# Reshaping a nanobody paratope against ribosomal protein bS20

The target is the small ribosomal subunit protein bS20 from Bacteria.

Target sequence: MANTKTAKKQILVSRRNQERNVHFKTMLKTSIKKARTAMAGEDKEAAKAALDAAVKRIYKSATKRLIKKQNASRKVSRLMLAFNRQFGEKAEA
Starting nanobody, numbered sequentially along the chain: QVQLVESVGGLVQPGDSLRLSCAASGPTSSIFATAWFRQVPGKEREFVSHILAFGTTKYADSVEGRFTISRDSAKRTVYLQMNTLAPEDTAAYYCAARQGFSLNLEYEEEWDSWGQGTLVTVSS

Predicted structure:
């Protein structure tokens, strides 16, 4: 059997990392939900602020490698499309 | 689809200030980032500064402390305030916009839309 003291230290470090990651992932999900909820309303300025906050959270999550770059890109694209569908700039060409 | 128009540059003396503007039109709500690059003839375009949709900014080491990027969202315009200009700042300055997410914004190939460029000359 390998060194038991080293194995116990690795378990403690791994547990701390998992708890931190769950916290960040929960905050990301909450921020995205808040943005989508605001987009369902009529206040464009509130929805824009919520969109920016969600995009910022997605950006931070990608820089911390909590989500892959492709996943971050898809999340941002879907949020921006949803915002434009609800409040989009019309008649501009 | 996003279109960018830079302000007229100019000829200035060392130590002077100049403010450039970049007006955007089209689907500007999808812009993730706006940047300034500059190019001396015979060299590649050099990153100068960017501003993200949520307000975070970044500067090249050569301009940090002297240049400031800002945005007026109501006017759909991004500004570059250039202070303490020196002859080495002489270049064509380009505005660029990116509509999609990226973590590699210092590379010119990451940008979707470009202005036509504006010349800034700092005499010696």
């Amino acid at each position: 059997m390998a060194n038991t003291k080293t194995a116990k230290k690795q378990i403690l470090v791994s547990r701390r990392n998992q708890e931190r990651n769950v916290h960040f992932k929960t905050m990301l999900k909450t921020s995205i939900k808040k943005a989508r909820t605001a987009m369902a309303g009529e206040d464009k300025e509130a929805a824009k602020a919520a969109l920016d906050a969600a995009v910022k959270r997605i950006y931070k999550s990608a820089t911390k490698r909590l989500i892959k770059k492709q996943n971050a890109s898809r999340k941002v694209s879907r949020l921006m499309l949803a915002f434009n569908r609800q409040f989009g700039e019309k008649a501009e060409a | 689809q996003v279109q960018l128009v830079e302000s007229v540059g100019g000829l200035v003396q060392p130590g002077d200030s100049l403010r450039l503007s970049c007006a955007a039109s089209g689907p500007t709500s999808s812009i993730f980032a706006t940047a300034w690059f500059r190019q001396v003839p015979g060299k590649e375009r050099e990153f100068v500064s960017h501003i993200l949709a949520f307000g975070t900014t970044k500067y090249a080491d050569s301009v940090e402390g002297r240049f400031t990027i800002s945005r007026d969202s109501a006017k759909r315009t991004v500004y570059l305030q250039m202070n303490t200009l020196a002859p080495e700042d002489t270049a064509a300055y380009y505005c660029a916009a990116r509509q999609g997410f990226s973590l590699n914004l210092e590379y010119e190939e990451e940008w979707d839309s470009w202005g036509q460029g504006t010349l800034v000359t700092v005499s010696s």

Every structure and every effect on binding described here is computed; no experiment has yet put any of it to the test.

## 1. Asn104→Gly

The first template is the starting design, and the replacement is Asn104→Gly in CDR3 of the binder. The model predicts that it leaves binding to the target as is. Asn104 sits at the edge of the interface, only brushing the target's Lys69, and Gly104 makes no steady contact at all. Removing a side chain that contributes so little plausibly costs little. The template stays as it was.

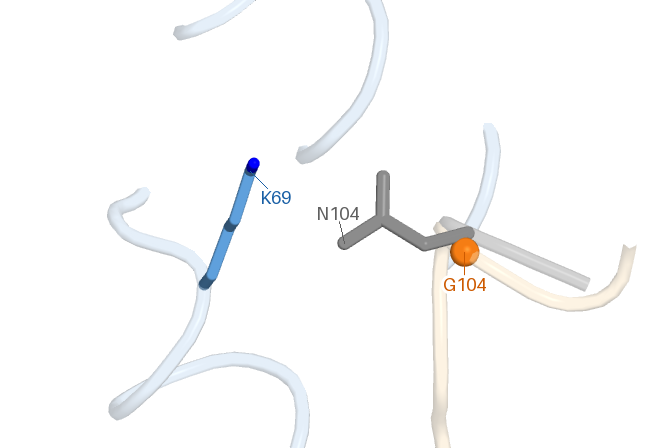
Close-up of Asn104→Gly in the binder, with the old side chain in gray, the new one in orange and the target's Lys69 in blue. In every panel, a dashed line is a polar contact in that particular model; the discussion ignores those that don't recur across predictions.

## 2. Thr28→His + Phe101→Ser

This mutant pairs Thr28→His in CDR1 with Phe101→Ser in CDR3. If I had to sum up the predicted effect in a word, it'd be worse, and by a large margin. In the template, Thr28 has no steady contact with the target, whereas Phe101 is buried against the target's Tyr59, Ala62, Ala72, Ser73 and Val76. The mutant's binding arrangement cannot be modelled reliably, so its new contacts can't be read. Serine is small and polar, a poor substitute for a large aromatic ring, which may explain much of the loss, but the pair was not separated. The template is unchanged.

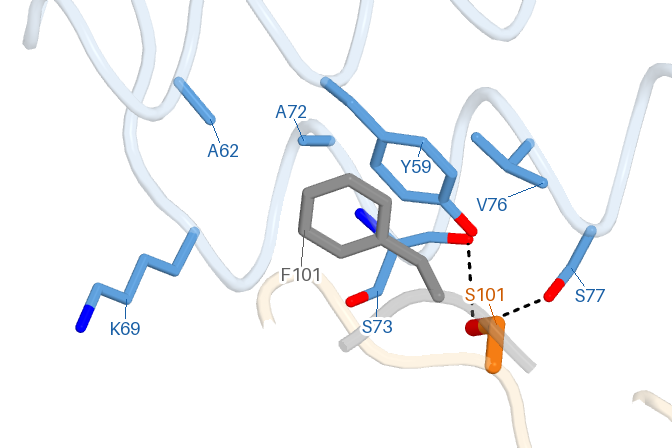
Close-up of Phe101→Ser in the binder, with the target's Tyr59, Ala62, Lys69, Ala72, Ser73, Val76 and Ser77.

## 3. Ser29→Lys + Phe101→Ile

Here Ser29→Lys in CDR1 joins Phe101→Ile in CDR3. The complex is likely much looser than with the template. Ser29 rests against the target's Phe83, and Phe101 fills the same patch around Tyr59 and Val76 as before. Once again the model gives no trustworthy placement for the mutant. Isoleucine keeps the hydrophobic character but loses the aromatic ring, a possible reason for the drop, though the new lysine could also contribute. Neither replacement is kept.

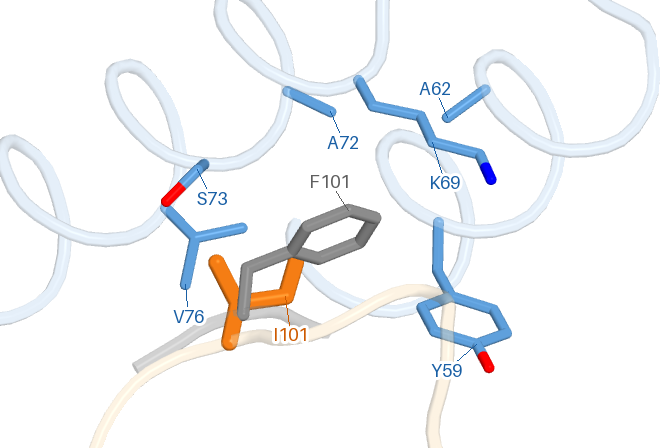
Close-up of Phe101→Ile in the binder, with the target's Tyr59, Ala62, Lys69, Ala72, Ser73 and Val76.

## 4. Ser30→Arg + Asn104→Gly

Asn104→Gly returns, now alongside Ser30→Arg in CDR1. With this pair, the predicted hold of the binder on the target is unchanged. Ser30 lightly touches the target's Met80 and Asn84; Arg30 grazes Met80 and Leu81 instead. Gly104 again loses the faint contact with Lys69, while the binder's Phe101 now packs on that lysine. The arginine is longer but finds no firm partner in this model, which fits the flat result. The template carries on without either change.

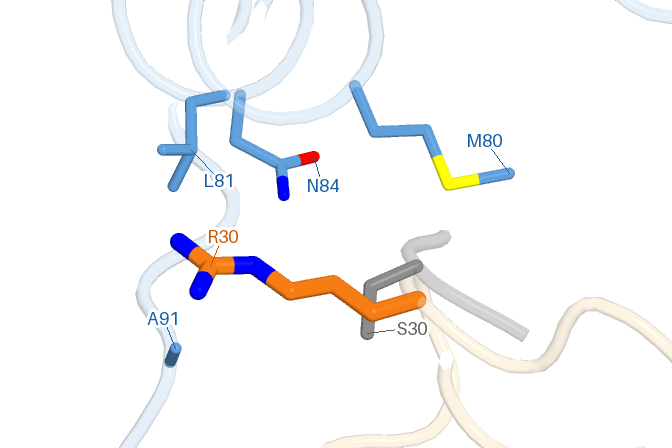
Close-up of Ser30→Arg in the binder, with the target's Met80, Leu81, Asn84 and Ala91.

## 5. Ser102→Asp

When introduced into this binder, Ser102→Asp in CDR3 has no predicted effect on binding to the target. The contacts do change: Ser102 only skims the target's Tyr59, whereas Asp102 forms a salt bridge with Lys69. At the same time, the neighboring Phe101 of the binder loses its packing on the target's Ala62. One reading is that the gain in charge pairing is offset by the poorer hydrophobic packing. Ser102 remains in the template.

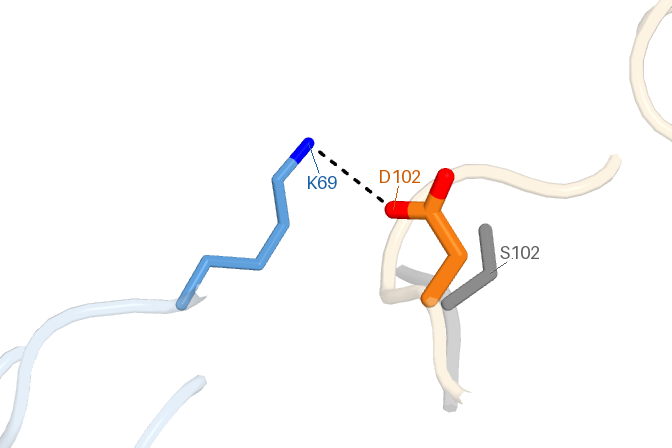
Close-up of Ser102→Asp in the binder, with the target's Lys69.

## 6. Gly26→Pro + Phe101→Tyr

This mutant combines Gly26→Pro, at the start of CDR1, with Phe101→Tyr in CDR3. The pair is predicted to weaken binding to the target severely. Gly26 makes no steady contact with the target; Phe101 is packed among Tyr59, Ala62, Ala72, Ser73 and Val76. The model does not settle on a dependable pose for the mutant. Tyrosine keeps the ring but adds a polar hydroxyl that may suit this largely hydrophobic site badly, and proline stiffens the backbone, so the blame can't be assigned. The template stands.

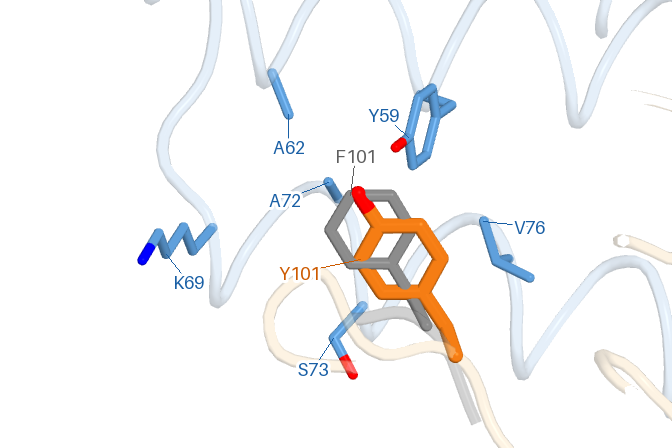
Close-up of Phe101→Tyr in the binder, with the target's Tyr59, Ala62, Lys69, Ala72, Ser73 and Val76.

## 7. Ser102→Glu

If I had to sum up the predicted effect of Ser102→Glu in a word, it'd be better. The faint touch of Ser102 on the target's Tyr59 gives way to a salt bridge between Glu102 and Lys69, and the binder's Phe101 now packs on Lys69 as well. Aspartate at this position makes the same salt bridge, but there Phe101 gives up a contact. The extra length of glutamate may let it pair with the lysine without that cost. Glu102 is carried forward into the new template.

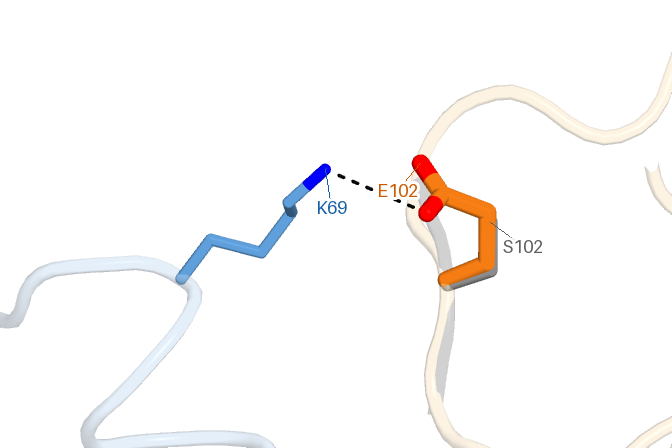
Close-up of Ser102→Glu in the binder, with the target's Lys69.

## 8. Ser29→Phe

The complex formed by the target and the binder bearing Ser29→Phe is likely tighter than with the template. In the Glu102 background, Ser29 in CDR1 merely touches the target's Asn84. Phe29 packs on Met80, Leu81 and Asn84. A large hydrophobic side chain probably gains by covering Met80 and Leu81, which serine is too small and polar to do. Phe29 joins Glu102 in the template.

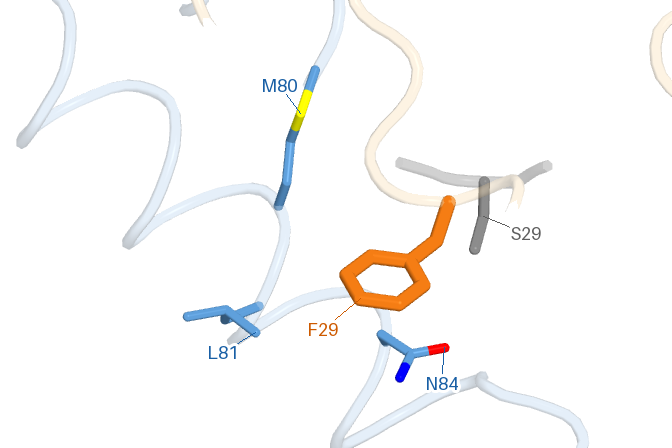
Close-up of Ser29→Phe in the binder, with the target's Met80, Leu81 and Asn84.

## 9. Phe29→Ile + Phe101→Val

Two phenylalanines change together here: Phe29→Ile in CDR1 and Phe101→Val in CDR3. With both, the predicted hold of the binder on the target loosens greatly. Phe29 covers the target's Met80, Leu81 and Asn84, while Phe101 packs on Tyr59, Ala62, Lys69, Ala72, Ser73 and Val76. No reliable pose emerges for the mutant. Both new side chains are hydrophobic but smaller and not aromatic, so lost packing at either site, or both, could be responsible. The template keeps its two phenylalanines.

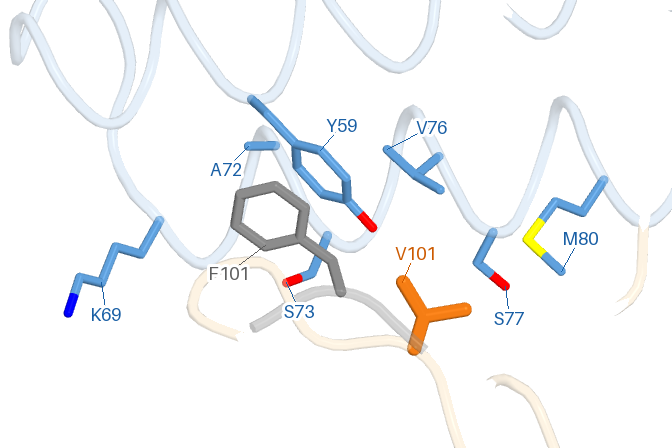
Close-up of Phe101→Val in the binder, with the target's Tyr59, Lys69, Ala72, Ser73, Val76, Ser77 and Met80.

## 10. Phe101→Gly

When introduced alone into this binder, Phe101→Gly is predicted to impair binding to the target drastically. This time no second replacement clouds the result. Phe101 contacts six target residues, from Tyr59 to Val76, and glycine has no side chain with which to replace any of that packing. The model again offers no confident arrangement, so the loss is best inferred from what the phenylalanine was doing. Phe101 stays in the template.

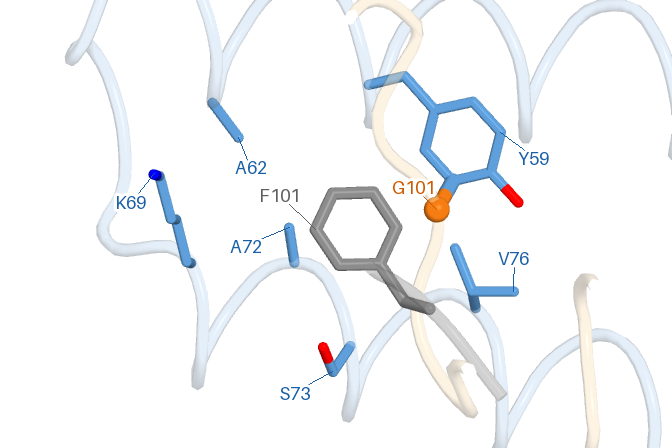
Close-up of Phe101→Gly in the binder, with the target's Tyr59, Ala62, Lys69, Ala72, Ser73 and Val76.

## 11. Phe29→Leu

Phe29→Leu in the binder is predicted to weaken binding to the target. Leu29 keeps its contact with the target's Asn84 and picks up Phe83, but no longer packs on Met80 or Leu81. Elsewhere, the binder's Phe32 loses its packing on the target's Tyr59. Leucine is hydrophobic too, but smaller than phenylalanine and without the ring, which may be why it covers this surface less well. The template retains Phe29.

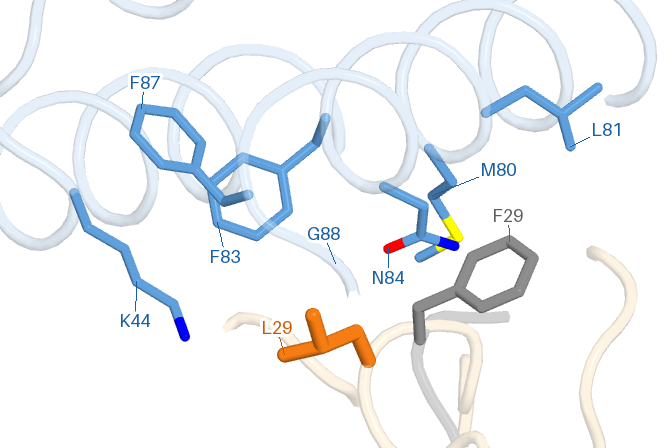
Close-up of Phe29→Leu in the binder, with the target's Lys44, Met80, Leu81, Phe83, Asn84, Phe87 and Gly88.

## 12. Ser30→Arg + Ala53→Thr

Ser30→Arg comes back, this time with Ala53→Thr in CDR2. In a word, the predicted effect of the pair is better. Ser30 scarcely meets the target's Met80, whereas Arg30 hydrogen-bonds to Ser77 and packs on Leu81. Ala53 lightly touches the target's Asp52 and Met80; Thr53 does the same and also grazes Lys48 and Val55. Arginine's long, polar side chain plausibly accounts for the clearer new contacts, but the two replacements were never tested apart in this background. Both enter the template, beside Phe29 and Glu102.

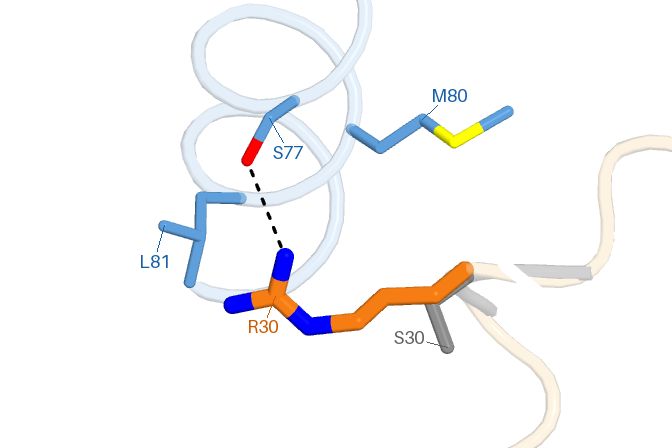
Close-up of Ser30→Arg in the binder, with the target's Ser77, Met80 and Leu81.

## 13. Phe101→Leu

The complex with the binder bearing Phe101→Leu is likely far looser than with the template. Phe101 still packs on the target's Tyr59, Ala62, Lys69, Ala72, Ser73 and Val76, and the leucine mutant yields no pose that can be trusted. Leucine is greasy and fairly large, so hydrophobicity alone seems insufficient here; the missing aromatic ring is a likely factor. The replacement is dropped.

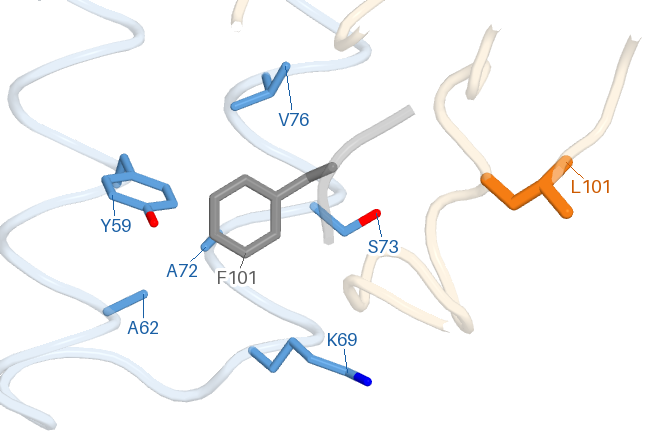
Close-up of Phe101→Leu in the binder, with the variant laid onto the earlier design's pose and the target's Tyr59, Ala62, Lys69, Ala72, Ser73 and Val76.

## 14. Phe29→Val

With Phe29→Val, the predicted hold of the binder on the target loosens markedly. Val29 still packs on the target's Asn84 but loses Met80 and Leu81. The neighboring Arg30 of the binder also loses its hydrogen bond to the target's Ser77. Valine is much smaller than phenylalanine, and the reduced coverage probably matters. The template is unaltered.

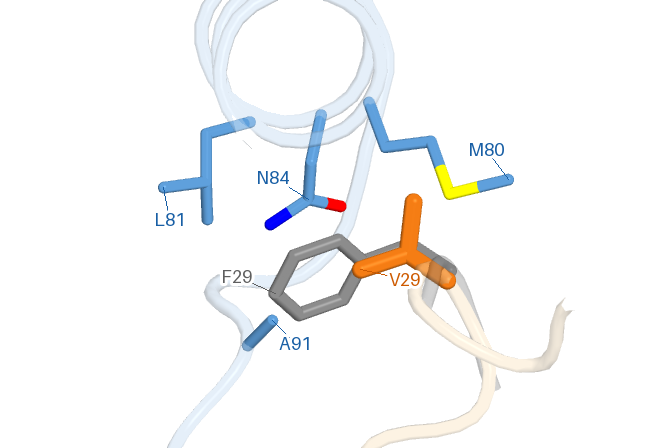
Close-up of Phe29→Val in the binder, with the target's Met80, Leu81, Asn84 and Ala91.

## 15. Glu102→Tyr

When introduced into this binder, Glu102→Tyr is predicted to impair binding to the target. Glu102 holds Lys69 of the target through a salt bridge; Tyr102 packs on the same lysine but carries no negative charge to pair with it. Losing that charge pairing is the simplest explanation for the decline. Glu102 remains in place.

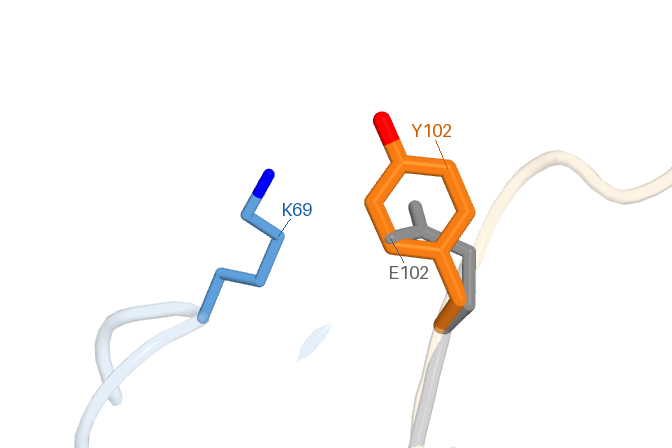
Close-up of Glu102→Tyr in the binder, with the target's Lys69.

## 16. Phe29→Ser + Glu102→Ser

This mutant puts serine back at two positions, Phe29→Ser and Glu102→Ser. Together they are predicted to weaken binding to the target. Ser29 only brushes the target's Met80 and Asn84, and Ser102 only brushes Tyr59, so the salt bridge with Lys69 is gone. The binder's Phe101 also stops packing on Lys69, although its Leu103 starts to. Small side chains that lack both the bulk and the charge of their predecessors fit the result, but the share due to each can't be told. The template is kept.

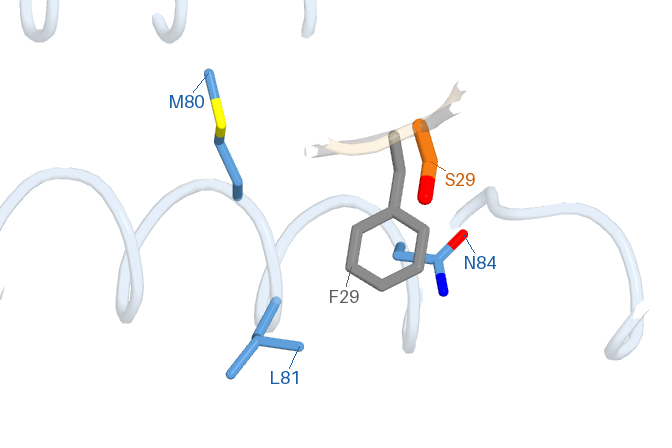
Close-up of Phe29→Ser in the binder, with the target's Met80, Leu81 and Asn84.

## The final design

The best design overall is the mutant with Ser29→Phe, Ser30→Arg, Ala53→Thr and Ser102→Glu, and it is predicted to bind far more tightly than the starting nanobody.

Final nanobody sequence: QVQLVESVGGLVQPGDSLRLSCAASGPTFRIFATAWFRQVPGKEREFVSHILTFGTTKYADSVEGRFTISRDSAKRTVYLQMNTLAPEDTAAYYCAARQGFELNLEYEEEWDSWGQGTLVTVSS

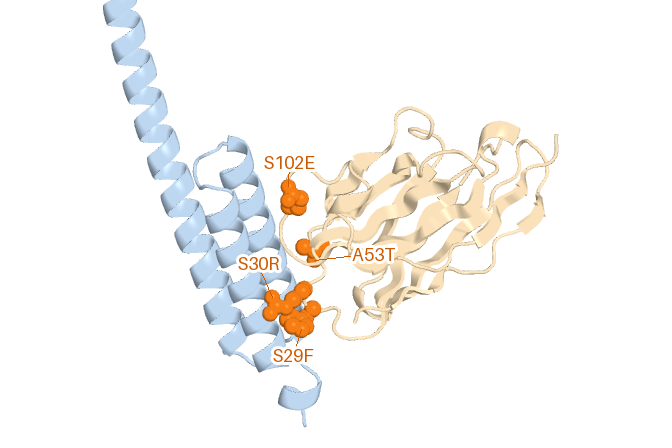
The whole final complex, with the target in pale blue, the binder in pale orange and the side chains that differ from the start as orange spheres.

## What this target wants from a binder

The predictions favor a binder that lays aromatic side chains along the target's helices and adds charge where a lysine can answer it. Position 101 is the most demanding. Phenylalanine packs there on Tyr59, Ala62, Lys69, Ala72, Ser73 and Val76, and all six alternatives come out far worse. Glycine and leucine show this on their own; serine, isoleucine, tyrosine and valine were each tried with a second change, so their evidence is weaker.

Position 29 also favors phenylalanine, which covers Met80, Leu81 and Asn84. Leucine and valine alone are both predicted to be worse, valine more so, and isoleucine and serine fared badly in combinations. Position 102 favors a negative charge facing Lys69, with glutamate preferred to aspartate, which gained nothing over serine. Tyrosine, which touches the lysine without pairing with its charge, looks like a poor exchange for glutamate.

Arginine at position 30 is promising but conditional: it showed no benefit early on, and its later gain came together with Thr53 and after Phe29 was in place. Position 104 appears tolerant, since glycine there made no difference alone. Phe32, Leu52, Phe54 and Leu103 of the binder also pack on the target, largely around Tyr59, but they were never varied, so their importance is only inferred. One caution remains: the binder's Arg71 lies near the target's Lys48, and two like charges repel, so further positive charge there is best avoided.